Changing a minibinder against a mucin-binding protein, one residue at a time

The target is a mucin-binding protein from Lactobacillaceae, or possibly one domain of it: TGYTANPEKVAEETVTSDTKDTSVTINYTKNSDTPVPFDPSNENMYKEITRTIIINMPDQGSQTKLQTVKFTREDKNHNAGYTDPVTGKTTLNAWHIVNGVATTGTWTEFNAPQVEGYTPTPDTVSAETVTPETKDVSVIISYSRNDIPKTPSDADKYTPEGQDVHTKPGVVPPAENGIKNKDDMPSGT

The starting design is a minibinder of 65 residues: MSEEEKIKKAKAANAYLRELQELVKSGKINEEEFNERFKEFLKRFGVKHLSERQFKKIVKAFFQQ

Modelled complex:
């Protein structure tokens, strides 16, 4: 991640250039600026922000799900910014979603696959809003075998709620670590 | 695969990844060493046919977290 934050801040004068009549006058003056071509290998012009979910299913092997939000500074003319030829100052365009206008994206909710006889931890990876400043993250979904009572007296001592927690995540908030921390569940992150 | 083998494989995969996460968090593994360990994880337990780009994204996510 050797890329340092852009030493020159994004100039404010591009924020309102999309307003109608006033923007046309300002844009004519700025249209004499030197364009800075978009370069998708430049991390200050294009970036992909990824949540990686590794699902270690006991019967199907480890599966990997990538949820990627793509941000770009590319405009319709394929430039990422403009340089004022008088001052030499470069102003980069604002970040937005590739093929869109939104300035944020979403990693959507991911529900762990059901595997009969096993309980996933976590059972849900929450939806998250993603900005250009969001860091890549990873989540590991681990599976533990459900408890199978061998002696009736031991089973009678427990409230039988561990077996009833197979309900889908829409009923249980995703942030409840304690509900899924049964004796045979690893708790590390 | 037998049920016992499925349980053993699931436990091994979970333990392998947990160890890697701890090594990264503690600073005891660099990115090159992580790359080699994660390739072995995928060979032993995992998803095949990851592109080079996908692999690099996964490594970046683990190493940065």
């Amino acid at each position: 991640t050797g890329y340092t934050a852009n030493p020159e801040k994004v100039a404010e004068e591009t924020v309102t250039s999309d307003t109608k009549d006033t923007s046309v006058t300002i844009n004519y003056t700025k249209n004499s600026d030197t364009p800075v071509p978009f370069d998708p290998s430049n991390e200050n012009m294009y970036k992909e922000i990824t949540r990686t979910i590794i699902i270690n299913m006991p019967d199907q092997g480890s599966q990997t799900k990538l949820q990627t939000v793509k941000f770009t500074r590319e405009d319709k003319n394929h430039n990422a910014g403009y340089t004022d030829p008088v001052t030499g100052k470069t102003t980069l365009n604002a970040w937005h979603i590739v093929n869109g206008v939104a300035t944020t994206g979403t990693w959507t909710e991911f529900n762990a696959p059901q595997v009969e006889g096993y309980t996933p931890t976590p059972d849900t990876v929450s939806a998250e809003t993603v900005t250009p400043e969001t860091k890549d993250v990873s989540v590991i979904i681990s599976y533990s075998r459900n408890d199978i009572p061998k002696t009736p007296s031991d089973a009678d001592k427990y409230t039988p709620e561990g077996q009833d927690v197979h309900t889908k995540p829409g009923v249980v908030p995703p942030a409840e670590n304690g509900i899924k921390n049964k004796d045979d569940m690893p708790s590390g992150t | 695969m037998s049920e016992e083998e499925k349980i053993k494989k699931a436990k091994a995969a979970n333990a392998y990844l947990r160890e890697l996460q701890e090594l990264v968090k503690s600073g005891k593994i660099n990115e090159e060493e992580f790359n080699e360990r994660f390739k072995e994880f995928l060979k032993r337990f995992g998803v095949k046919h990851l592109s080079e780009r996908q692999f690099k994204k996964i490594v970046k996510a683990f190493f940065q977290q």

The site lies mostly on the target's strands. It offers hydrophobic side chains such as I54, L66 and I140, polar ones such as N56, S138 and S142, and charges at E48, D59, D136 and R145. All structures and binding outcomes described here are computer predictions, not measurements.

The binder meets this surface with three helices. Helix 1 touches target residues including N56, P58, Y118, I140 and R145. Helix 2 rests on target I54 and, with the loop after it, makes backbone hydrogen bonds to target S62. Helix 3 covers target T52, T64 and L66 and forms salt bridges with E48 and D136. Each mutant is compared with the parent sequence, meaning the best design so far.

The first mutant, V47I, underperforms the starting design in silico. Binder V47 sits in the loop after helix 2, where it rests against target Q63 and its backbone hydrogen-bonds to that of target S62. Isoleucine adds only one carbon, yet the mutant cannot be placed reliably on the target. There may be little spare room where the backbones meet.

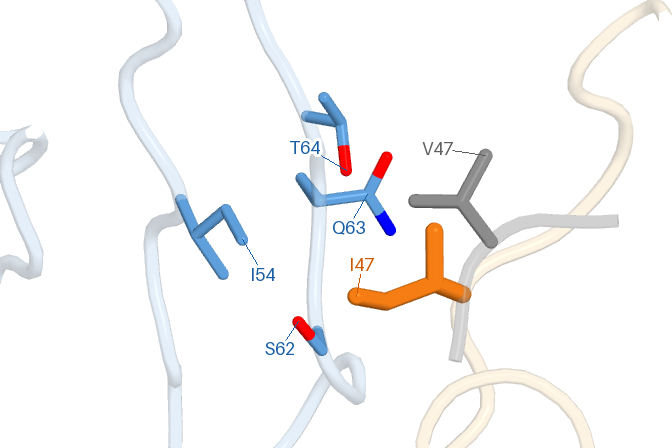
V47I is overlaid on the parent's pose near target I54, S62, Q63 and T64, with the old side chain gray, the new one orange and target residues blue. Only one of the repeated predictions is pictured each time, with dashes for its possible hydrogen bonds; the text follows the consensus of the predictions, so the two can differ.

V47W, at the same loop position, is also expected to hurt. A broad indole ring replaces the compact side chain beside target Q63, and no dependable bound arrangement emerges. Both replacements are larger than valine, so crowding near the backbone pairing with target S62 is a plausible common cause.

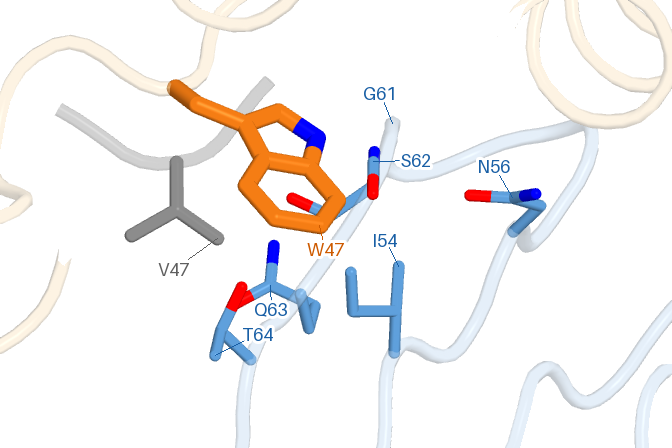
V47W is overlaid on the parent's pose near target G61, S62, Q63 and T64.

With F38N, in helix 2, the modelled interface deteriorates. The parent's phenylalanine lies against target I54, a hydrophobic side chain that binder L17 and F62 also touch. The mutant's position is too uncertain to show new contacts, but a small, polar asparagine is probably a poor cover for that patch.

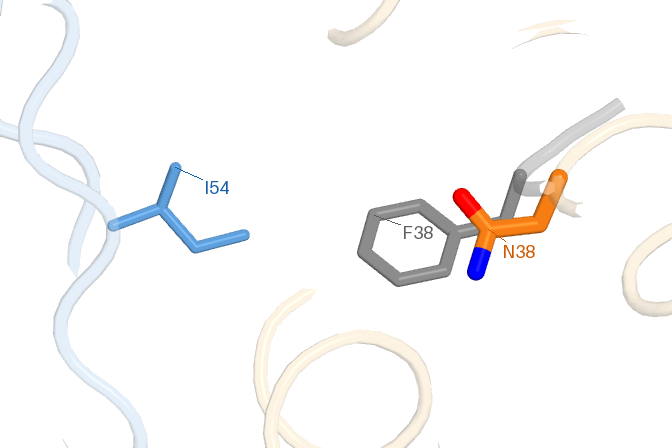
F38N is overlaid on the parent's pose beside target I54.

A10V, in helix 1, underperforms in silico. Binder A10 sets its methyl group against P58 in a target loop, whereas the valine mutant has no well-defined placement. Alanine lets a helix approach a surface closely. Valine is bulkier and less suited to helices, and either property could be responsible.

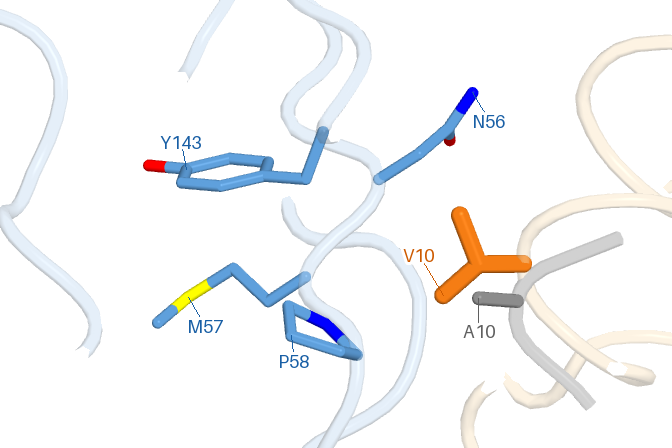
A10V is shown with target N56, M57, P58 and Y143.

I7E, also in helix 1, outperforms the parent sequence by a wide margin in silico. The isoleucine lies against target Y118 and R145 but offers nothing to the arginine's positive charge. Glutamate still rests against R145 and adds a salt bridge to it, which is the likely source of the gain.

Other contacts adjust too. Binder E3 gains a backbone hydrogen bond to target Y118 and a contact with R145, and binder F41 reaches target I54, while binder K57 stops packing against target E48. A single change can thus be felt across the interface. I7E is carried forward.

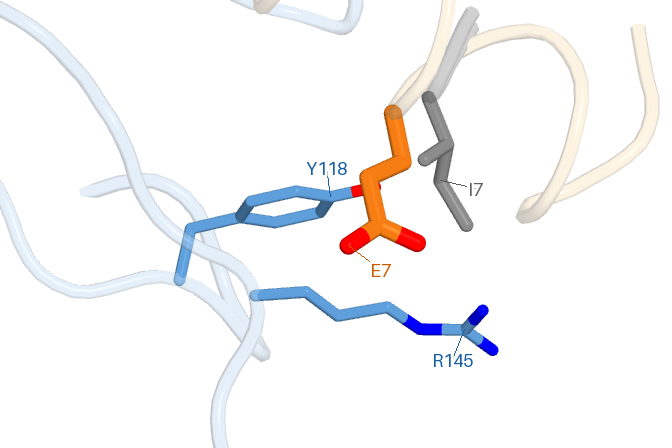
I7E is shown with target Y118 and R145.

Adding N14T, further along helix 1, improves the modelled interface. The asparagine hydrogen-bonds to target N56 and S142 and lies against S142. Threonine keeps the bond to N56 and the packing but gives up the bond to S142, while binder E7 now touches target Y118. The shorter side chain may let the helix settle more snugly, which suggests that fit can matter more than keeping every hydrogen bond. The parent sequence becomes I7E/N14T.

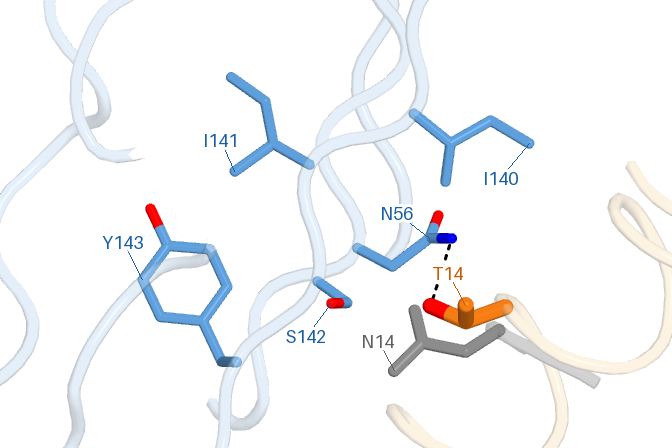
N14T is shown with target N56, I140 and S142.

V47I, tried again on this new parent sequence, is expected to hurt badly. The valine touches target G61 and Q63 and keeps its backbone bond to S62. In the mutant the binder adopts another orientation, with I47 against target S138 and I140. Those contacts reflect a displaced binder, and the result again suggests that the original loop position has no room for extra bulk.

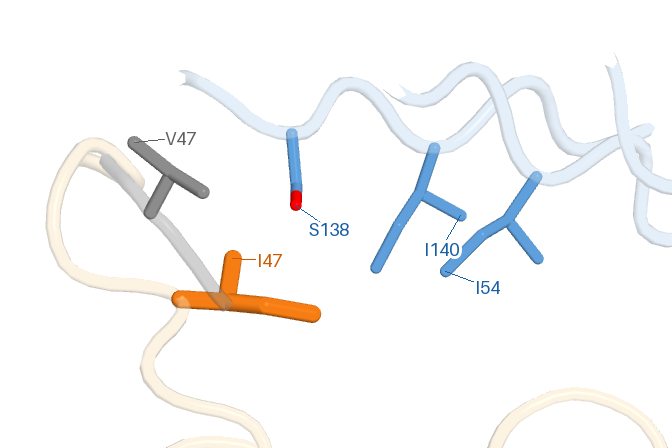
V47I is shown near target I54, S138 and I140, with the parent overlaid on the mutant's pose.

A13R, in helix 1, underperforms severely in silico. Binder A13 sits against target N56, the hydrogen-bond partner of its neighbor T14. With arginine there, the prediction settles on no trustworthy arrangement. A long, charged side chain probably cannot fit where a methyl group meets the target.

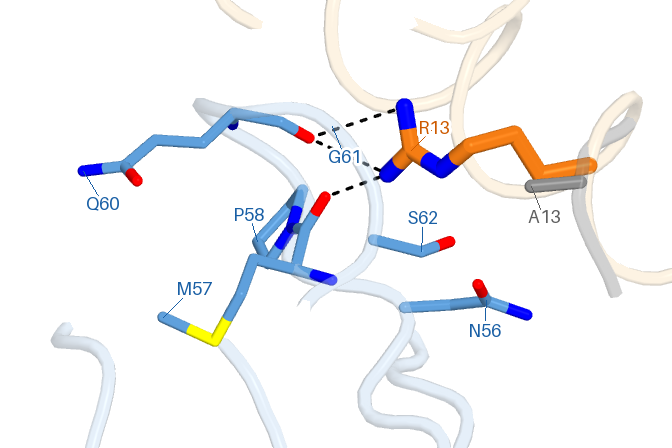
A13R is shown with target N56, M57, P58 and Q60.

K60R, in helix 3, performs about as well as the parent sequence in silico. The lysine hydrogen-bonds to the backbone of target E48 and lies against target D136, forming a salt bridge with it. Arginine does all the same things, although the binder shifts and its K57 loses contact with target L66. Either long, positive side chain seems to serve. With no clear gain, the parent sequence keeps K60.

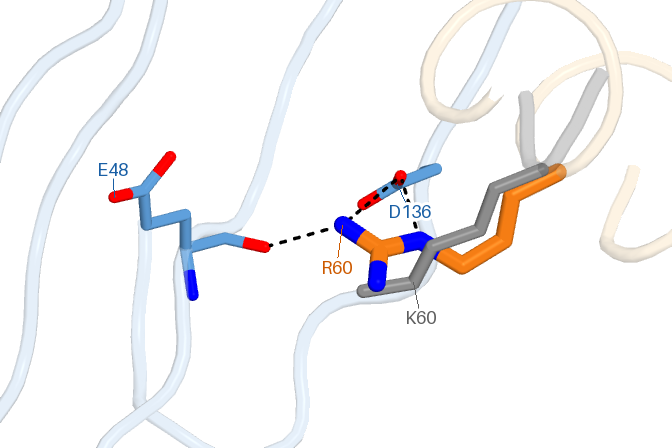
K60R is shown with target E48 and D136.

The modelled interface deteriorates sharply with Q21I, in helix 1. Binder Q21 leans on target I140, so a hydrophobic replacement might look like a natural match, but the mutant has no reliable position on the target. The contacts do not explain this. Glutamine's reach, flexibility or polar tip may matter here.

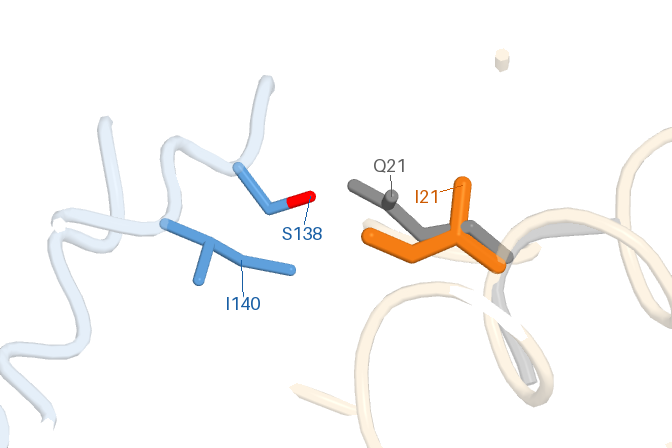
Q21I is overlaid on the parent's pose near target S138 and I140.

Q65M, at the binder's C-terminus, is expected to hurt a great deal. In the parent, Q65 lies against target V137 and S138 and hydrogen-bonds to both the backbone and the side chain of S138. Methionine is similar in length but lacks the amide, and it ends up against target P58 as the binder docks differently. The terminal glutamine may therefore act as a polar anchor.

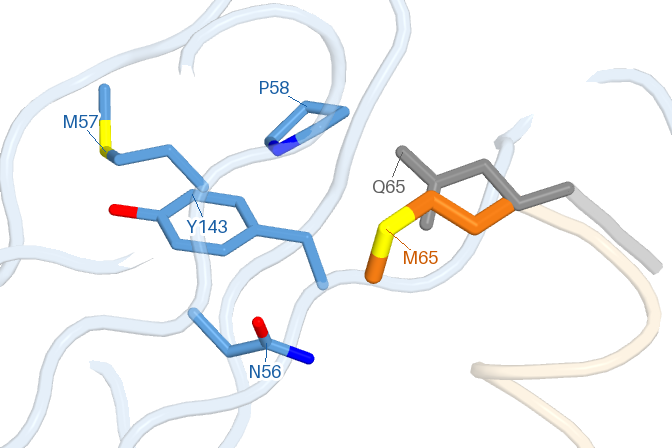
Q65M is shown near target N56, M57 and P58, with the parent overlaid on the mutant's pose.

F62Y, in helix 3, underperforms the parent sequence in silico. The phenylalanine contacts target I54 and S138, whereas the tyrosine hydrogen-bonds to target N56 in a different binding arrangement. A hydroxyl is costly to bury without a partner, which may make the original spot beside I54 less suitable. The new hydrogen bond does not appear to compensate.

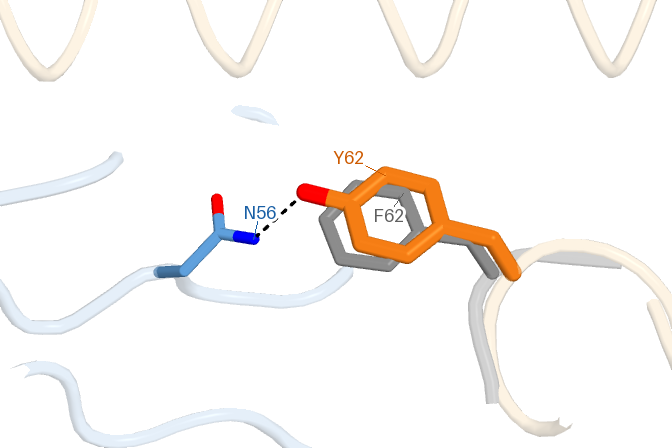
F62Y is shown beside target N56, with the parent overlaid on the mutant's pose.

With I58F, also in helix 3, the modelled interface deteriorates greatly. Binder I58 fits against target T52 and T64 on the face of the strands. The phenylalanine instead meets target T121, P122 and I140, with the binder repositioned. Both residues are hydrophobic, so the likely problem is the size and flat shape of the ring.

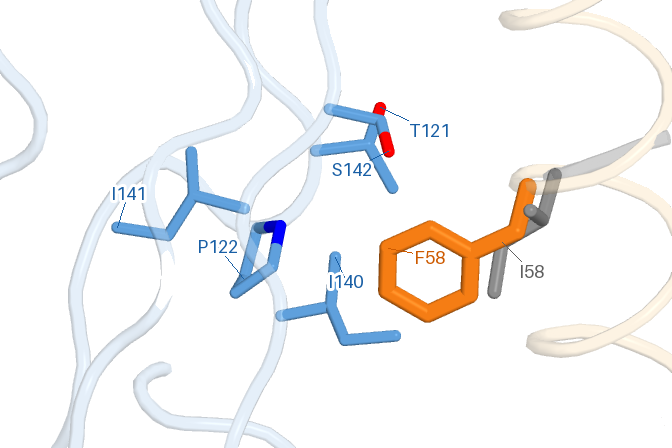
I58F is shown near target T121, P122 and I140, with the parent overlaid on the mutant's pose.

K6E, in helix 1, underperforms by a wide margin in silico. The lysine lies along target P58, but the glutamate only grazes P58 and D59, and binder E3 loses a hydrogen bond to target Y118. Repulsion from the negative D59 is a reasonable inference. The contrast with I7E shows how local charge matching is: adjacent binder positions lie near opposite target charges.

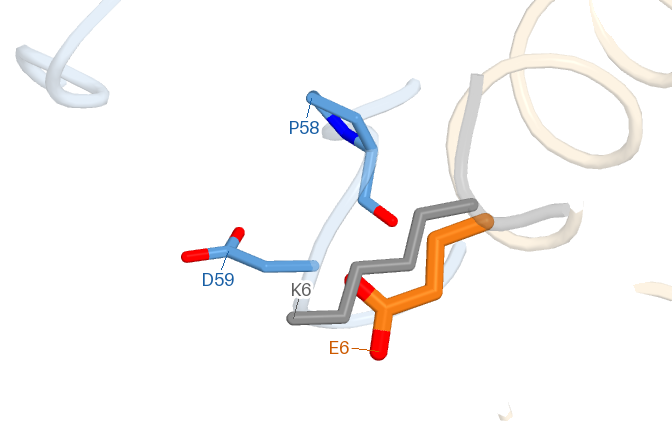
K6E is shown near target P58 and D59, with the parent overlaid on the mutant's pose.

F41L, in helix 2, is expected to hurt substantially. The parent's ring spans target I54 and S62. Leucine makes no consistent contact with the target, and the binder sits differently. Although still hydrophobic, it probably lacks the reach and surface to fill this space.

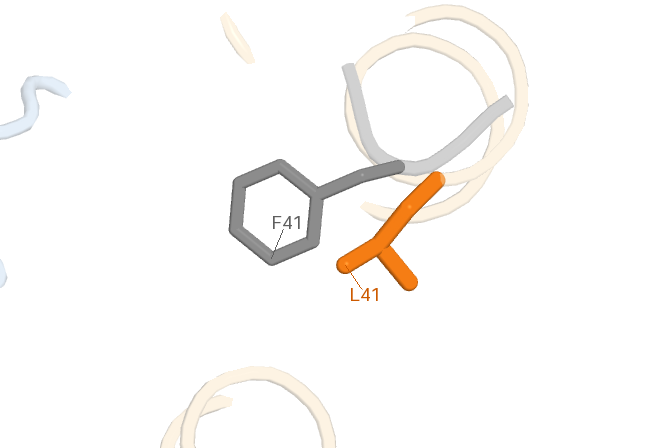
F41L is shown with the parent overlaid on the mutant's pose and no target residue near enough to draw.

The best design overall is I7E/N14T, which far outperforms the starting design in silico and has a confidently predicted interface: MSEEEKEKKAKAATAYLRELQELVKSGKINEEEFNERFKEFLKRFGVKHLSERQFKKIVKAFFQQ

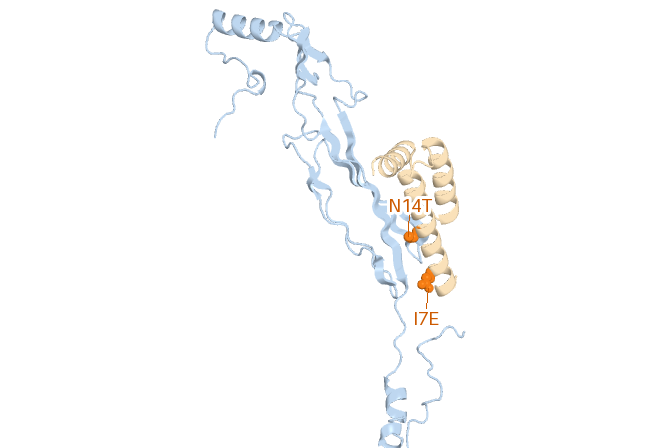
The final complex shows the target in pale blue and the binder in pale orange, with the I7E/N14T side chains as orange spheres.

Against this target, the predictions favor a hydrophobic center in which binder L17, F38, F41 and F62 gather on target I54, while binder I58 fits against target T52 and T64. Phenylalanine is preferred to the alternatives tried at binder positions 38, 41 and 62, and isoleucine to phenylalanine at 58. Compact side chains are favored at binder A10, A13 and V47, the last beside the backbone pairing with target S62.

Around that center, they favor polar residues matched to their partners: glutamate at binder position 7 beside target R145, threonine at 14 bonding to target N56, lysine or arginine at 60 pairing with target D136, and glutamine at 65 bonding to target S138. They argue against a negative charge at binder position 6, added bulk at 10, 13, 47 or 58, and the hydrophobic replacements tried for binder Q21 and Q65.